# A minibinder against methenyl tetrahydrofolate cyclohydrolase, swap by swap

Our target is methenyl tetrahydrofolate cyclohydrolase from Eubacteriales: MTKDSSQLMDLSCRDFTELLASKAPVPGGGGASALVASLGAALCNMVGNLTVGKKKYANVEEEIKGLMERITRVQKDLEQLVQEDADSFAPLSAAYKMPTGTEEERAEKDRVMEECLKKASDAPMRIMRRICDIISMIGVFESKGSYIAVSDAGVAAAICSAALRGAALNVFINTKYMKDRDYAAKLNRDAEEMLDIYGPLGDHIYSDVHAKLMEGQEGSING

Our starting minibinder has 90 residues: MQSLRLIDNKDGTITIRVTNDERVSEKTVPANSSPEEVSKVIRELASEVGIKVESIFHIEDGEYLVFTVFARNEDTNEELALYAFVPKPS

Structure prediction before any mutation:
């Protein structure tokens, strides 16, 4: 159960997953996607921490430190977005319950519902953007970071690729019900473009790490 | 939304495209352009659409040239990381 704190990210991992699995209206798939992506960002910083301070990687140290500062900000943004996504539910739920007994009441409900749907799409769109930023940075960590942590870069790529698809569904569930079809179409095009560019990039990074780890194992079979 | 694409035209040229919402800027260059020449074009195109590039990294990844661009959207002041790759010139 939520401990009645202001933040879902203050829950233990166990309490978060128990709440996610319950009838509680929040967190949902959007918050879950943001949390998964934040783990991807944390894995990038793990690679960075295992790279900085090592003599072998001295020539990339300042670049990696800079990336670690950026990915730390992205991680914190995603953690906040878990809560922001959840917070958008109450206004939308309240708008759904508005009366429709008169033409005037129906029009007001329609107007408020539309505002709430547009606002509820803000967090999923930002979650997608942040995931795309992580995927772009994973490539650099995988390429220039300590080889001892290369599998963790691969894990980051795999889970962020999945999280991107998950976050996109939370855009589409809102845009499906918007009356402003031009606005909805714009959001859908943006989400689809992020999927089209960054989904395959995440998959490519994973495949590259997979290939690196499988290379040379021919000798282990013969030994 | 903001994006970088490197499009292999399969005719000895590549098209570099930078998008910031409704603003699109692109340029076609020889496929054998150096990573430094490609990076210069990325900076020019980004500037034309309101994206301030802070750094560009390029690496070779097998048969590909890979670009990672760290930038800022001047409209929103939001940090961006853009990623694209293209086959190495033959």
């Amino acid at each position: 159960m939520t401990k009645d704190s202001s933040q879902l990210m203050d829950l233990s991992c166990r309490d978060f997953t128990e709440l996610l699995a319950s009838k509680a209206p929040v967190p949902g798939g959007g918050g879950a996607s943001a949390l998964v992506a934040s783990l991807g960002a944390a894995l990038c910083n793990m690679v960075g921490n295992l790279t900085v301070g090592k003599k072998k990687y001295a020539n990339v140290e300042e670049e990696i430190k800079g990336l670690m500062e950026r990915i730390t900000r992205v991680q914190k943004d995603l953690e906040q977005l878990v809560q922001e996504d959840a917070d958008s539910f109450a206004p939308l739920s309240a708008a759904y319950k508005m009366p429709t007994g008169t033409e005037e009441e129906r029009a007001e409900k329609d107007r408020v519902m539309e505002e709430c749907l547009k606002k509820a799409s803000d967090a999923p769109m930002r979650i997608m953007r942040r995931i795309c930023d992580i995927i772009s940075m994973i490539g650099v960590f995988e390429s220039k970071g300590s080889y001892i942590a290369v599998s963790d870069a691969g894990v980051a790529a795999a889970i962020c690729s999945a999280a991107l698809r998950g976050a996109a569904l939370n855009v589409f569930i809102n845009t499906k019900y918007m009356k402003d079809r031009d606005y909805a179409a714009k959001l859908n095009r943006d989400a689809e473009e992020m999927l089209d560019i960054y989904g395959p990039l995440g998959d490519h990074i994973y495949s590259d790490v997979h290939a690196k780890l499988m290379e040379g194992q021919e000798g282990s079979i013969n030994g | 939304m903001q994006s970088l694409r490197l499009i292999d035209n399969k005719d000895g040229t590549i098209t570099i495209r930078v998008t910031n919402d409704e603003r699109v800027s692109e340029k076609t260059v020889p496929a054998n352009s150096s990573p430094e020449e490609v990076s210069k074009v990325i900076r020019e195109l980004a500037s034309e659409v309101g994206i301030k590039v802070e750094s560009i990294f390029h690496i070779e990844d097998g048969e590909y040239l890979v670009f990672t661009v760290f930038a800022r959207n001047e409209d929103t002041n939001e940090e961006l990381a853009l990623y694209a790759f293209v086959p190495k010139p033959s």

The site is helical, and the binder lays its strands across it. In the middle are the target's S136, M137, G139 and V140, together with Y198 and L201. Around them lie charged target residues, including R70, R73, R129 and R130, an acidic patch at D190, E193 and D196, and further acids at E142 and D208.

Every structure here is predicted, and every effect on binding comes from a model's assessment of the interface, with nothing measured. We compare each mutant with the template, meaning the best design so far.

## The central helices and their rim

Let's begin with F70→Y and E78→G. The binder's F70, on strand 5, rests against the target's L67, R70 and M137, while E78, on strand 6, forms a salt bridge with the target's R130.

Predicted binding is weaker, so the template stays. Tyrosine keeps L67 and R70 but loses M137, and glycine makes no steady contact. Either the lost nonpolar contact or the lost charge pair could be responsible.

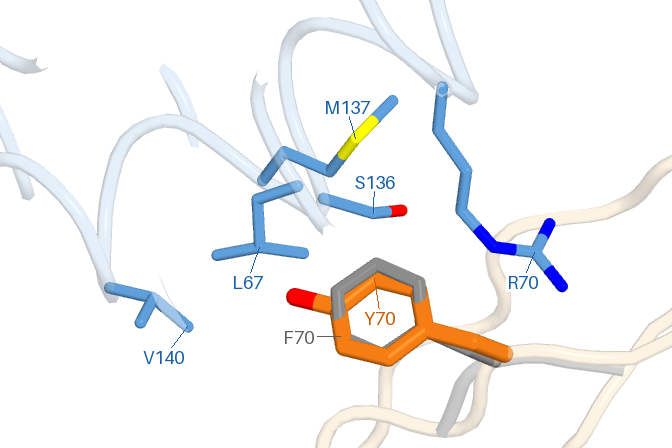
F70→Y beside target L67, R70 and M137, with the old side chain gray, the new one orange and the target's residues blue. Each close-up shows one of several predicted models, with close polar atoms joined by dashes; the text follows the consensus of the predictions, so the two can differ.

Next is Y83→A on strand 6, where the tyrosine leans on the target's Y198 and L201.

The modelled interface improves greatly, and this mutant becomes the template. Alanine sits against the target's S136 and makes a backbone hydrogen bond to Y198. Elsewhere, the binder's F57 and I59 now reach the target's V140 and G139. The ring may have been propping the surfaces apart.

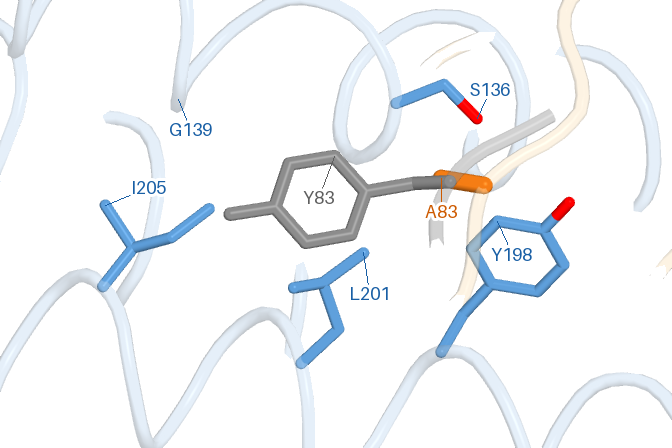
Y83→A with target S136, Y198 and L201.

Now we pair D61→N with A71→S. The binder's D61, on strand 4, touches the target's H204 and D208, with its negative charge close to both D208 and E142. A71, on strand 5, only grazes the target's R70.

The calculation rates the pair about level with the template, which we keep. Asparagine hydrogen-bonds to E142, and serine stays as marginal as alanine. Removing the like charge brings no evident gain in this combination.

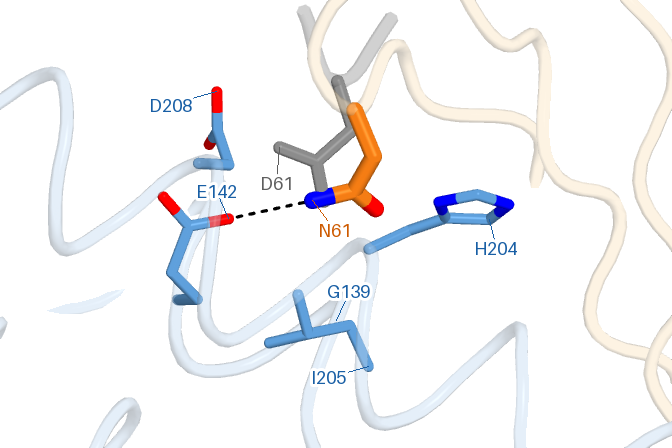
D61→N with target E142, H204 and D208.

With A83→G, we remove the methyl group from the residue that sits against the target's S136.

Predicted binding is essentially unchanged, and alanine stays. Glycine makes a backbone hydrogen bond to S136, suggesting that smallness matters more here than the methyl itself.

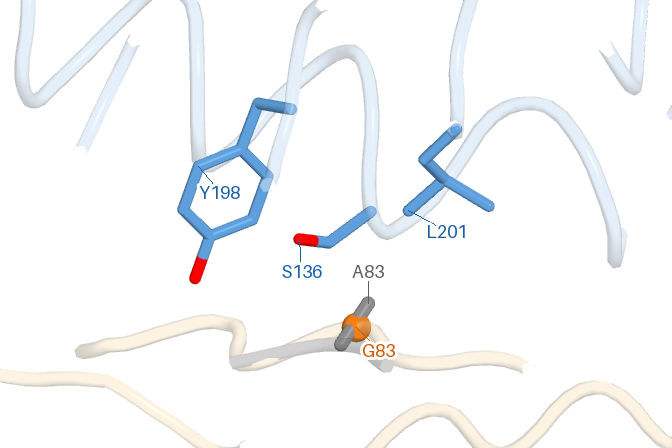
A83→G with target S136, Y198 and L201.

A83→N puts a larger, polar side chain in that same spot beside S136.

This mutant is strongly disfavored by the calculation. Asparagine keeps the backbone bond to the target's Y198, but presses on Y198 and L201 as tyrosine did. Even this much bulk appears to prevent a close fit.

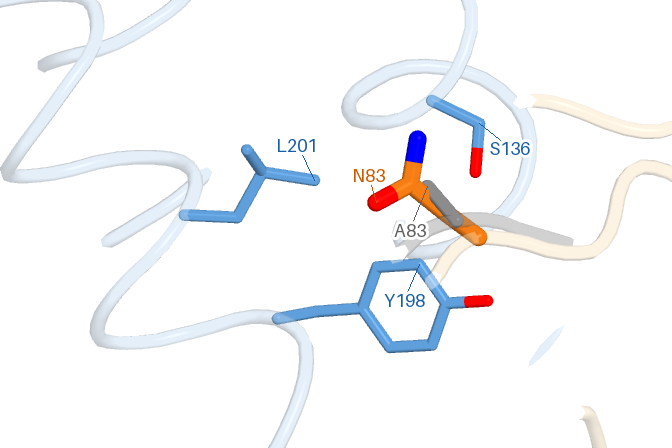
A83→N with target S136, Y198 and L201.

## The acidic patch and the surface around H204

On strand 1 we try R5→H. The arginine forms a salt bridge with the target's D196 and lies against I197.

The modelled interface deteriorates. Histidine touches the target's E193 and I197, but the salt bridge is gone. A shorter, mostly uncharged side chain is probably a poorer partner for this acidic patch.

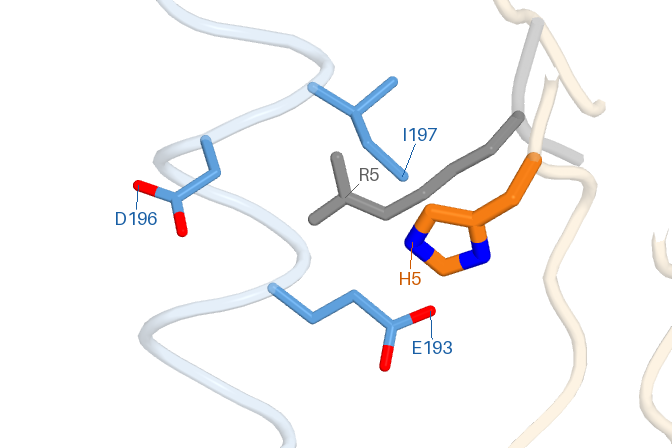
R5→H with target E193, D196 and I197.

Consider L80→F with F85→R, both on strand 6. The leucine brushes the target's R70, and the phenylalanine covers its P200 and L201.

There is little change in predicted binding, and neither swap is kept. The binder's F80 only skims the target's R129 and D133, while R85 lies along H204 and hydrogen-bonds to it. New polar contacts, including salt bridges elsewhere, may offset the lost packing.

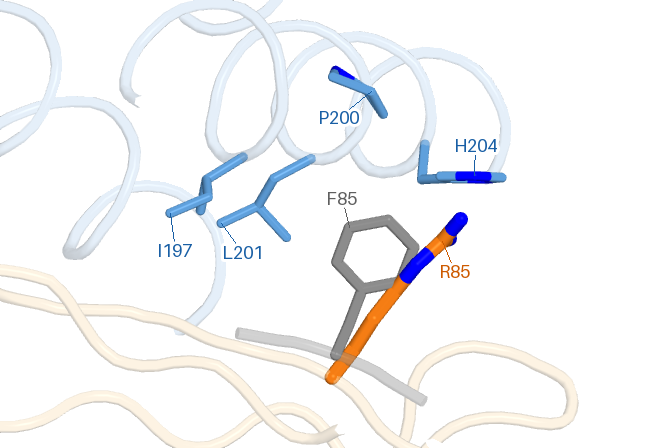
F85→R with target P200, L201 and H204.

The next mutant combines S3→R on strand 1 with I59→L on strand 4. The serine hydrogen-bonds to the target's E193, and the isoleucine fits against its G139 and S143.

Predicted binding is much weaker. The new arginine forms salt bridges with the target's D190 and E193, but the binder's R5 loses its bridge to D196, and leucine no longer reaches S143. Competition between the arginines or a poorer fit of leucine could explain this, and we cannot separate them.

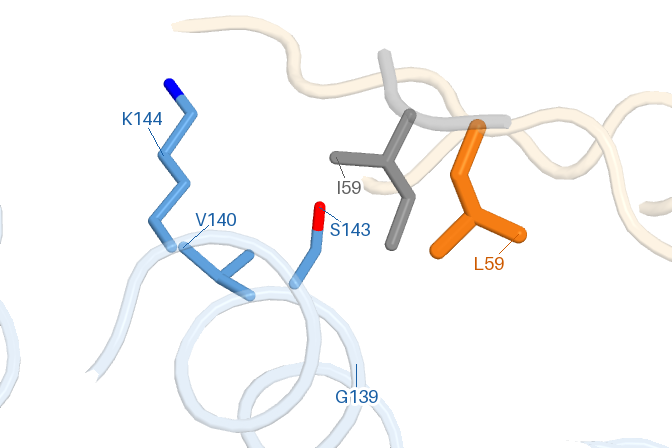
I59→L with target G139, V140 and S143.

## The arginine flank and the face around S136

Take F57→T with E79→P. The binder's F57, on strand 4, touches the target's E63 and V140, and E79, on strand 6, pairs with the target's R73.

The modelled interface holds about steady, so the template stands. Threonine hydrogen-bonds to the target's K144, while proline finds no lasting partner. Both swaps may be neutral, or a gain may cancel a loss.

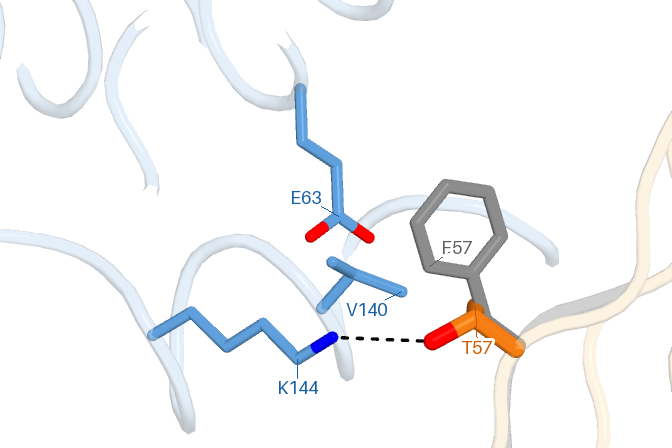
F57→T with target E63, V140 and K144.

Back at the alanine beside the target's S136, A83→F introduces a ring without tyrosine's hydroxyl.

The calculation disfavors it by a wide margin. Phenylalanine meets the target's Y198 and L201, and the binder's I59 loses its hold on G139 and S143. Tyrosine, asparagine and phenylalanine all fare badly where alanine and glycine do well, so size is a likelier cause than polarity.

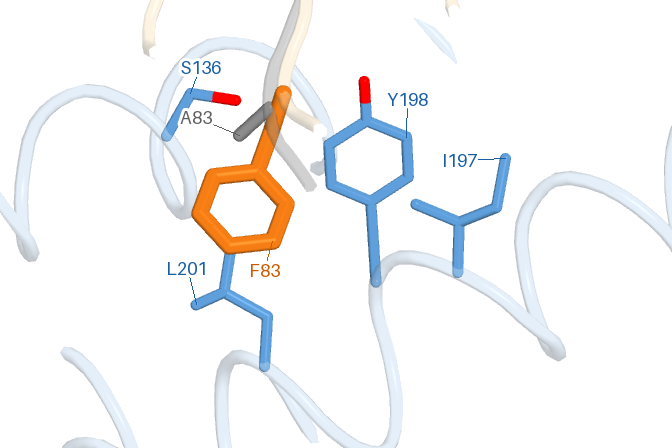
A83→F with target S136, Y198 and L201.

Now we change neighbors on strand 6, with E78→D and E79→G. In this template, the glutamates form salt bridges with the target's R126 and R73, respectively.

Here predicted binding weakens. Neither new residue keeps a steady contact, presumably because aspartate is too short and glycine has no side chain. Losing E79 was tolerated in another combination, so the cost may come from E78, from losing both bridges, or from glycine's flexibility.

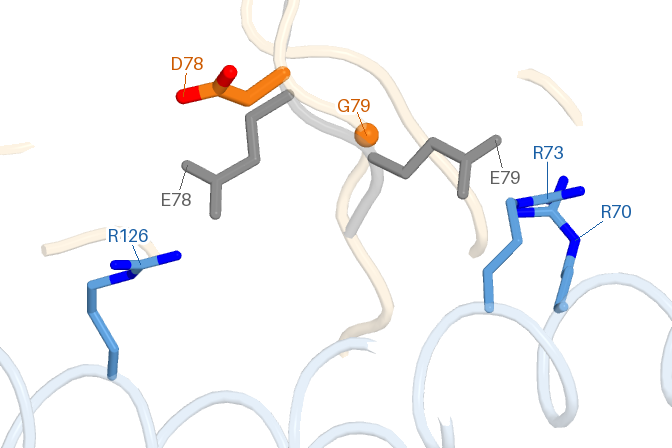
E78→D and E79→G with target R70, R73 and R126.

F57→T comes up again, this time with T68→V. The phenylalanine touches the target's E63 and V140. T68, on strand 5, sits against the target's S136 and hydrogen-bonds to its backbone.

Predicted binding is stronger, and both swaps enter the template. T57 again bonds to K144, V68 contacts both S136 and V140, and the binder's A81 picks up the target's M137. Valine has threonine's shape with a methyl in place of the hydroxyl, which plausibly suits V140. The earlier neutral result involving F57→T points toward valine, although we never see it alone.

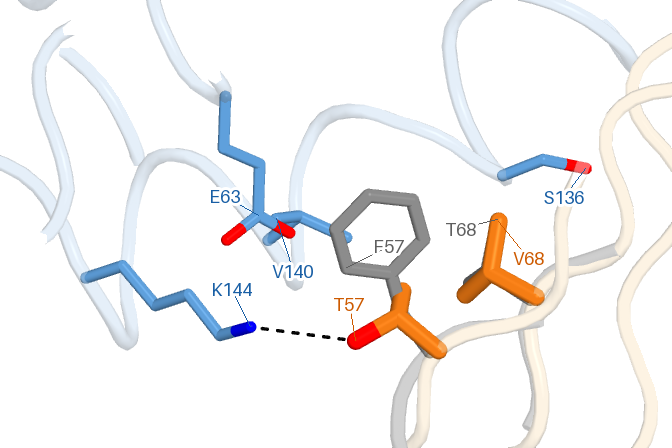
F57→T and T68→V with target E63, S136, V140 and K144.

On strand 6 we try A81→N. The alanine nestles against the target's D133 and M137, and its backbone hydrogen-bonds to R129, D133 and S136.

The calculation has no real preference, so alanine remains. The asparagine side chain bonds to the target's R70 and S136, but contact with M137 and R129 is lost. The new bonds may merely repay those losses and the cost of taking an amide out of water.

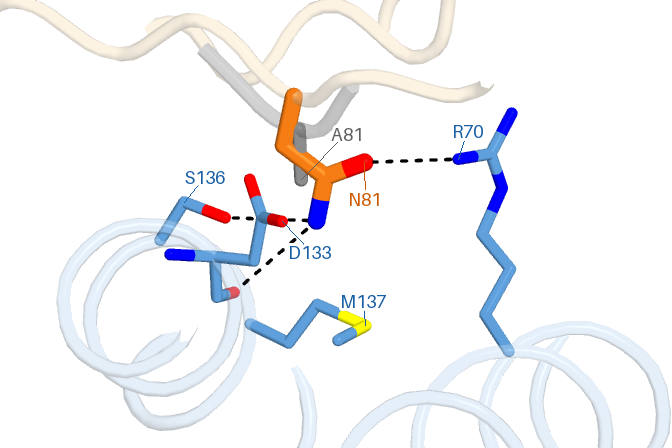
A81→N with target R70, D133, S136 and M137.

## Along the target from D190 to D208

F85→L shrinks the strand 6 side chain that covers the target's P200 and L201.

Predicted binding hardly moves, and we keep phenylalanine. Leucine makes only glancing contact with L201. Since a mutant with arginine here was also tolerated, this ring seems to contribute little.

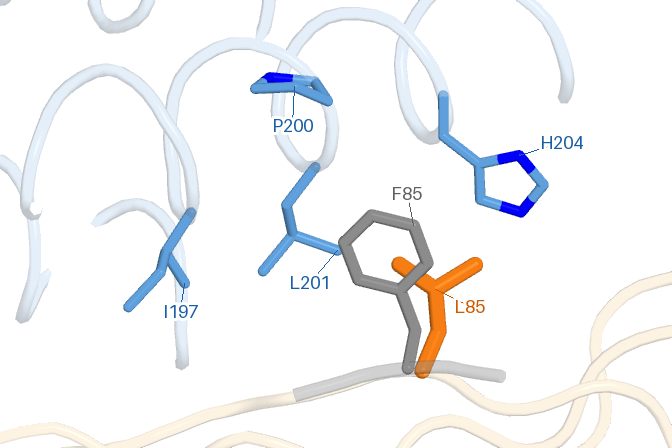
F85→L with target P200, L201 and H204.

Next we combine M1→R with A81→S. The methionine, on strand 1, lies across the target's D190, E193 and M194, and the alanine touches its D133 and M137.

This pair is disfavored by the calculation. Arginine retains only D190, while serine loses M137 and the backbone bond to the target's R129. Each swap gives up contact with a target methionine, so lost nonpolar packing at either position could be the cause.

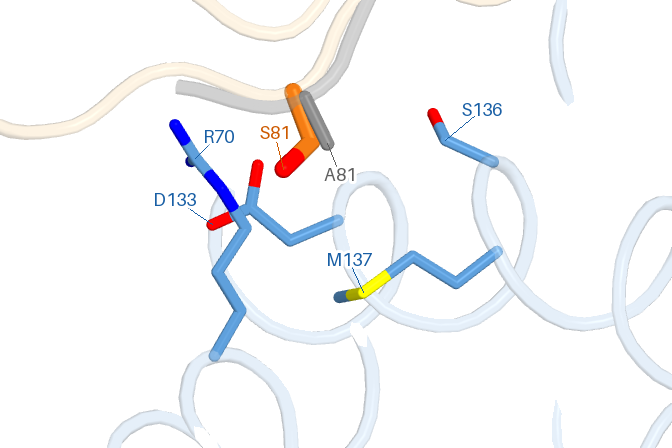
A81→S with target D133, S136 and M137.

With D61→I, we return to the strand 4 aspartate that touches the target's H204 and D208 and sits near the like charges of E142 and D208.

The modelled interface improves, and the swap joins the template. Isoleucine keeps H204 and D208 and adds the target's G139 and I205. The mutant carrying asparagine also removed the charge but showed no gain, so the added nonpolar packing probably matters beyond any relief of repulsion.

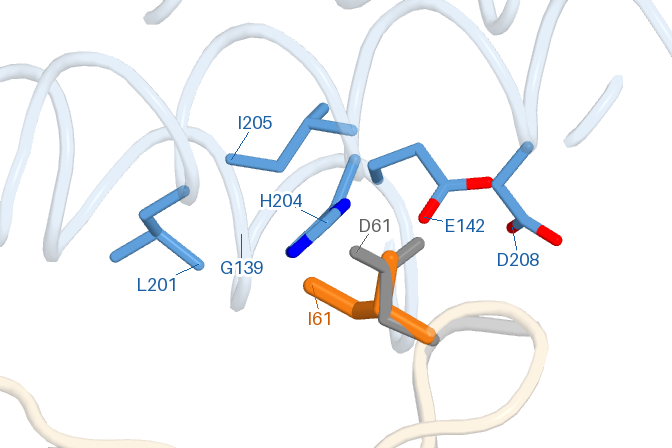
D61→I with target G139, E142, H204, I205 and D208.

## The interface as a whole

The best design of the series carries F57→T, D61→I, T68→V and Y83→A. Its predicted binding is far stronger than that of the start, and its interface is modelled with confidence.

Here is its sequence: MQSLRLIDNKDGTITIRVTNDERVSEKTVPANSSPEEVSKVIRELASEVGIKVESITHIEIGEYLVFVVFARNEDTNEELALAAFVPKPS

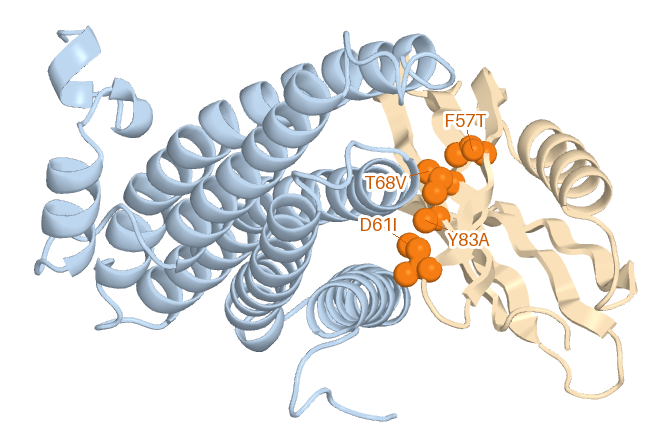
The whole final complex, with the target pale blue, the binder pale orange and the side chains that differ from the start as orange spheres.

So what does this target want? Above all, the predictions favor a tiny residue, alanine or glycine, at binder position 83. They also favor isoleucine at 61, against the target's G139 and I205, and the combination of valine at 68 and threonine at 57, facing V140 and K144.

Around that center, the favored binder keeps M1, I59, F70 and A81 for packing, S3 and R5 for the acidic patch, and glutamates at 78 and 79 near the target's arginines. The case for R5 rests on a single swap, while the others rest on paired swaps. Binder positions 80 and 85 look more forgiving, and 81 accepts asparagine.

The predictions argue against bulk at 83, against replacing R5 with histidine, and against giving up both glutamates together. They also caution against chasing extra hydrogen bonds or salt bridges at the expense of a close fit.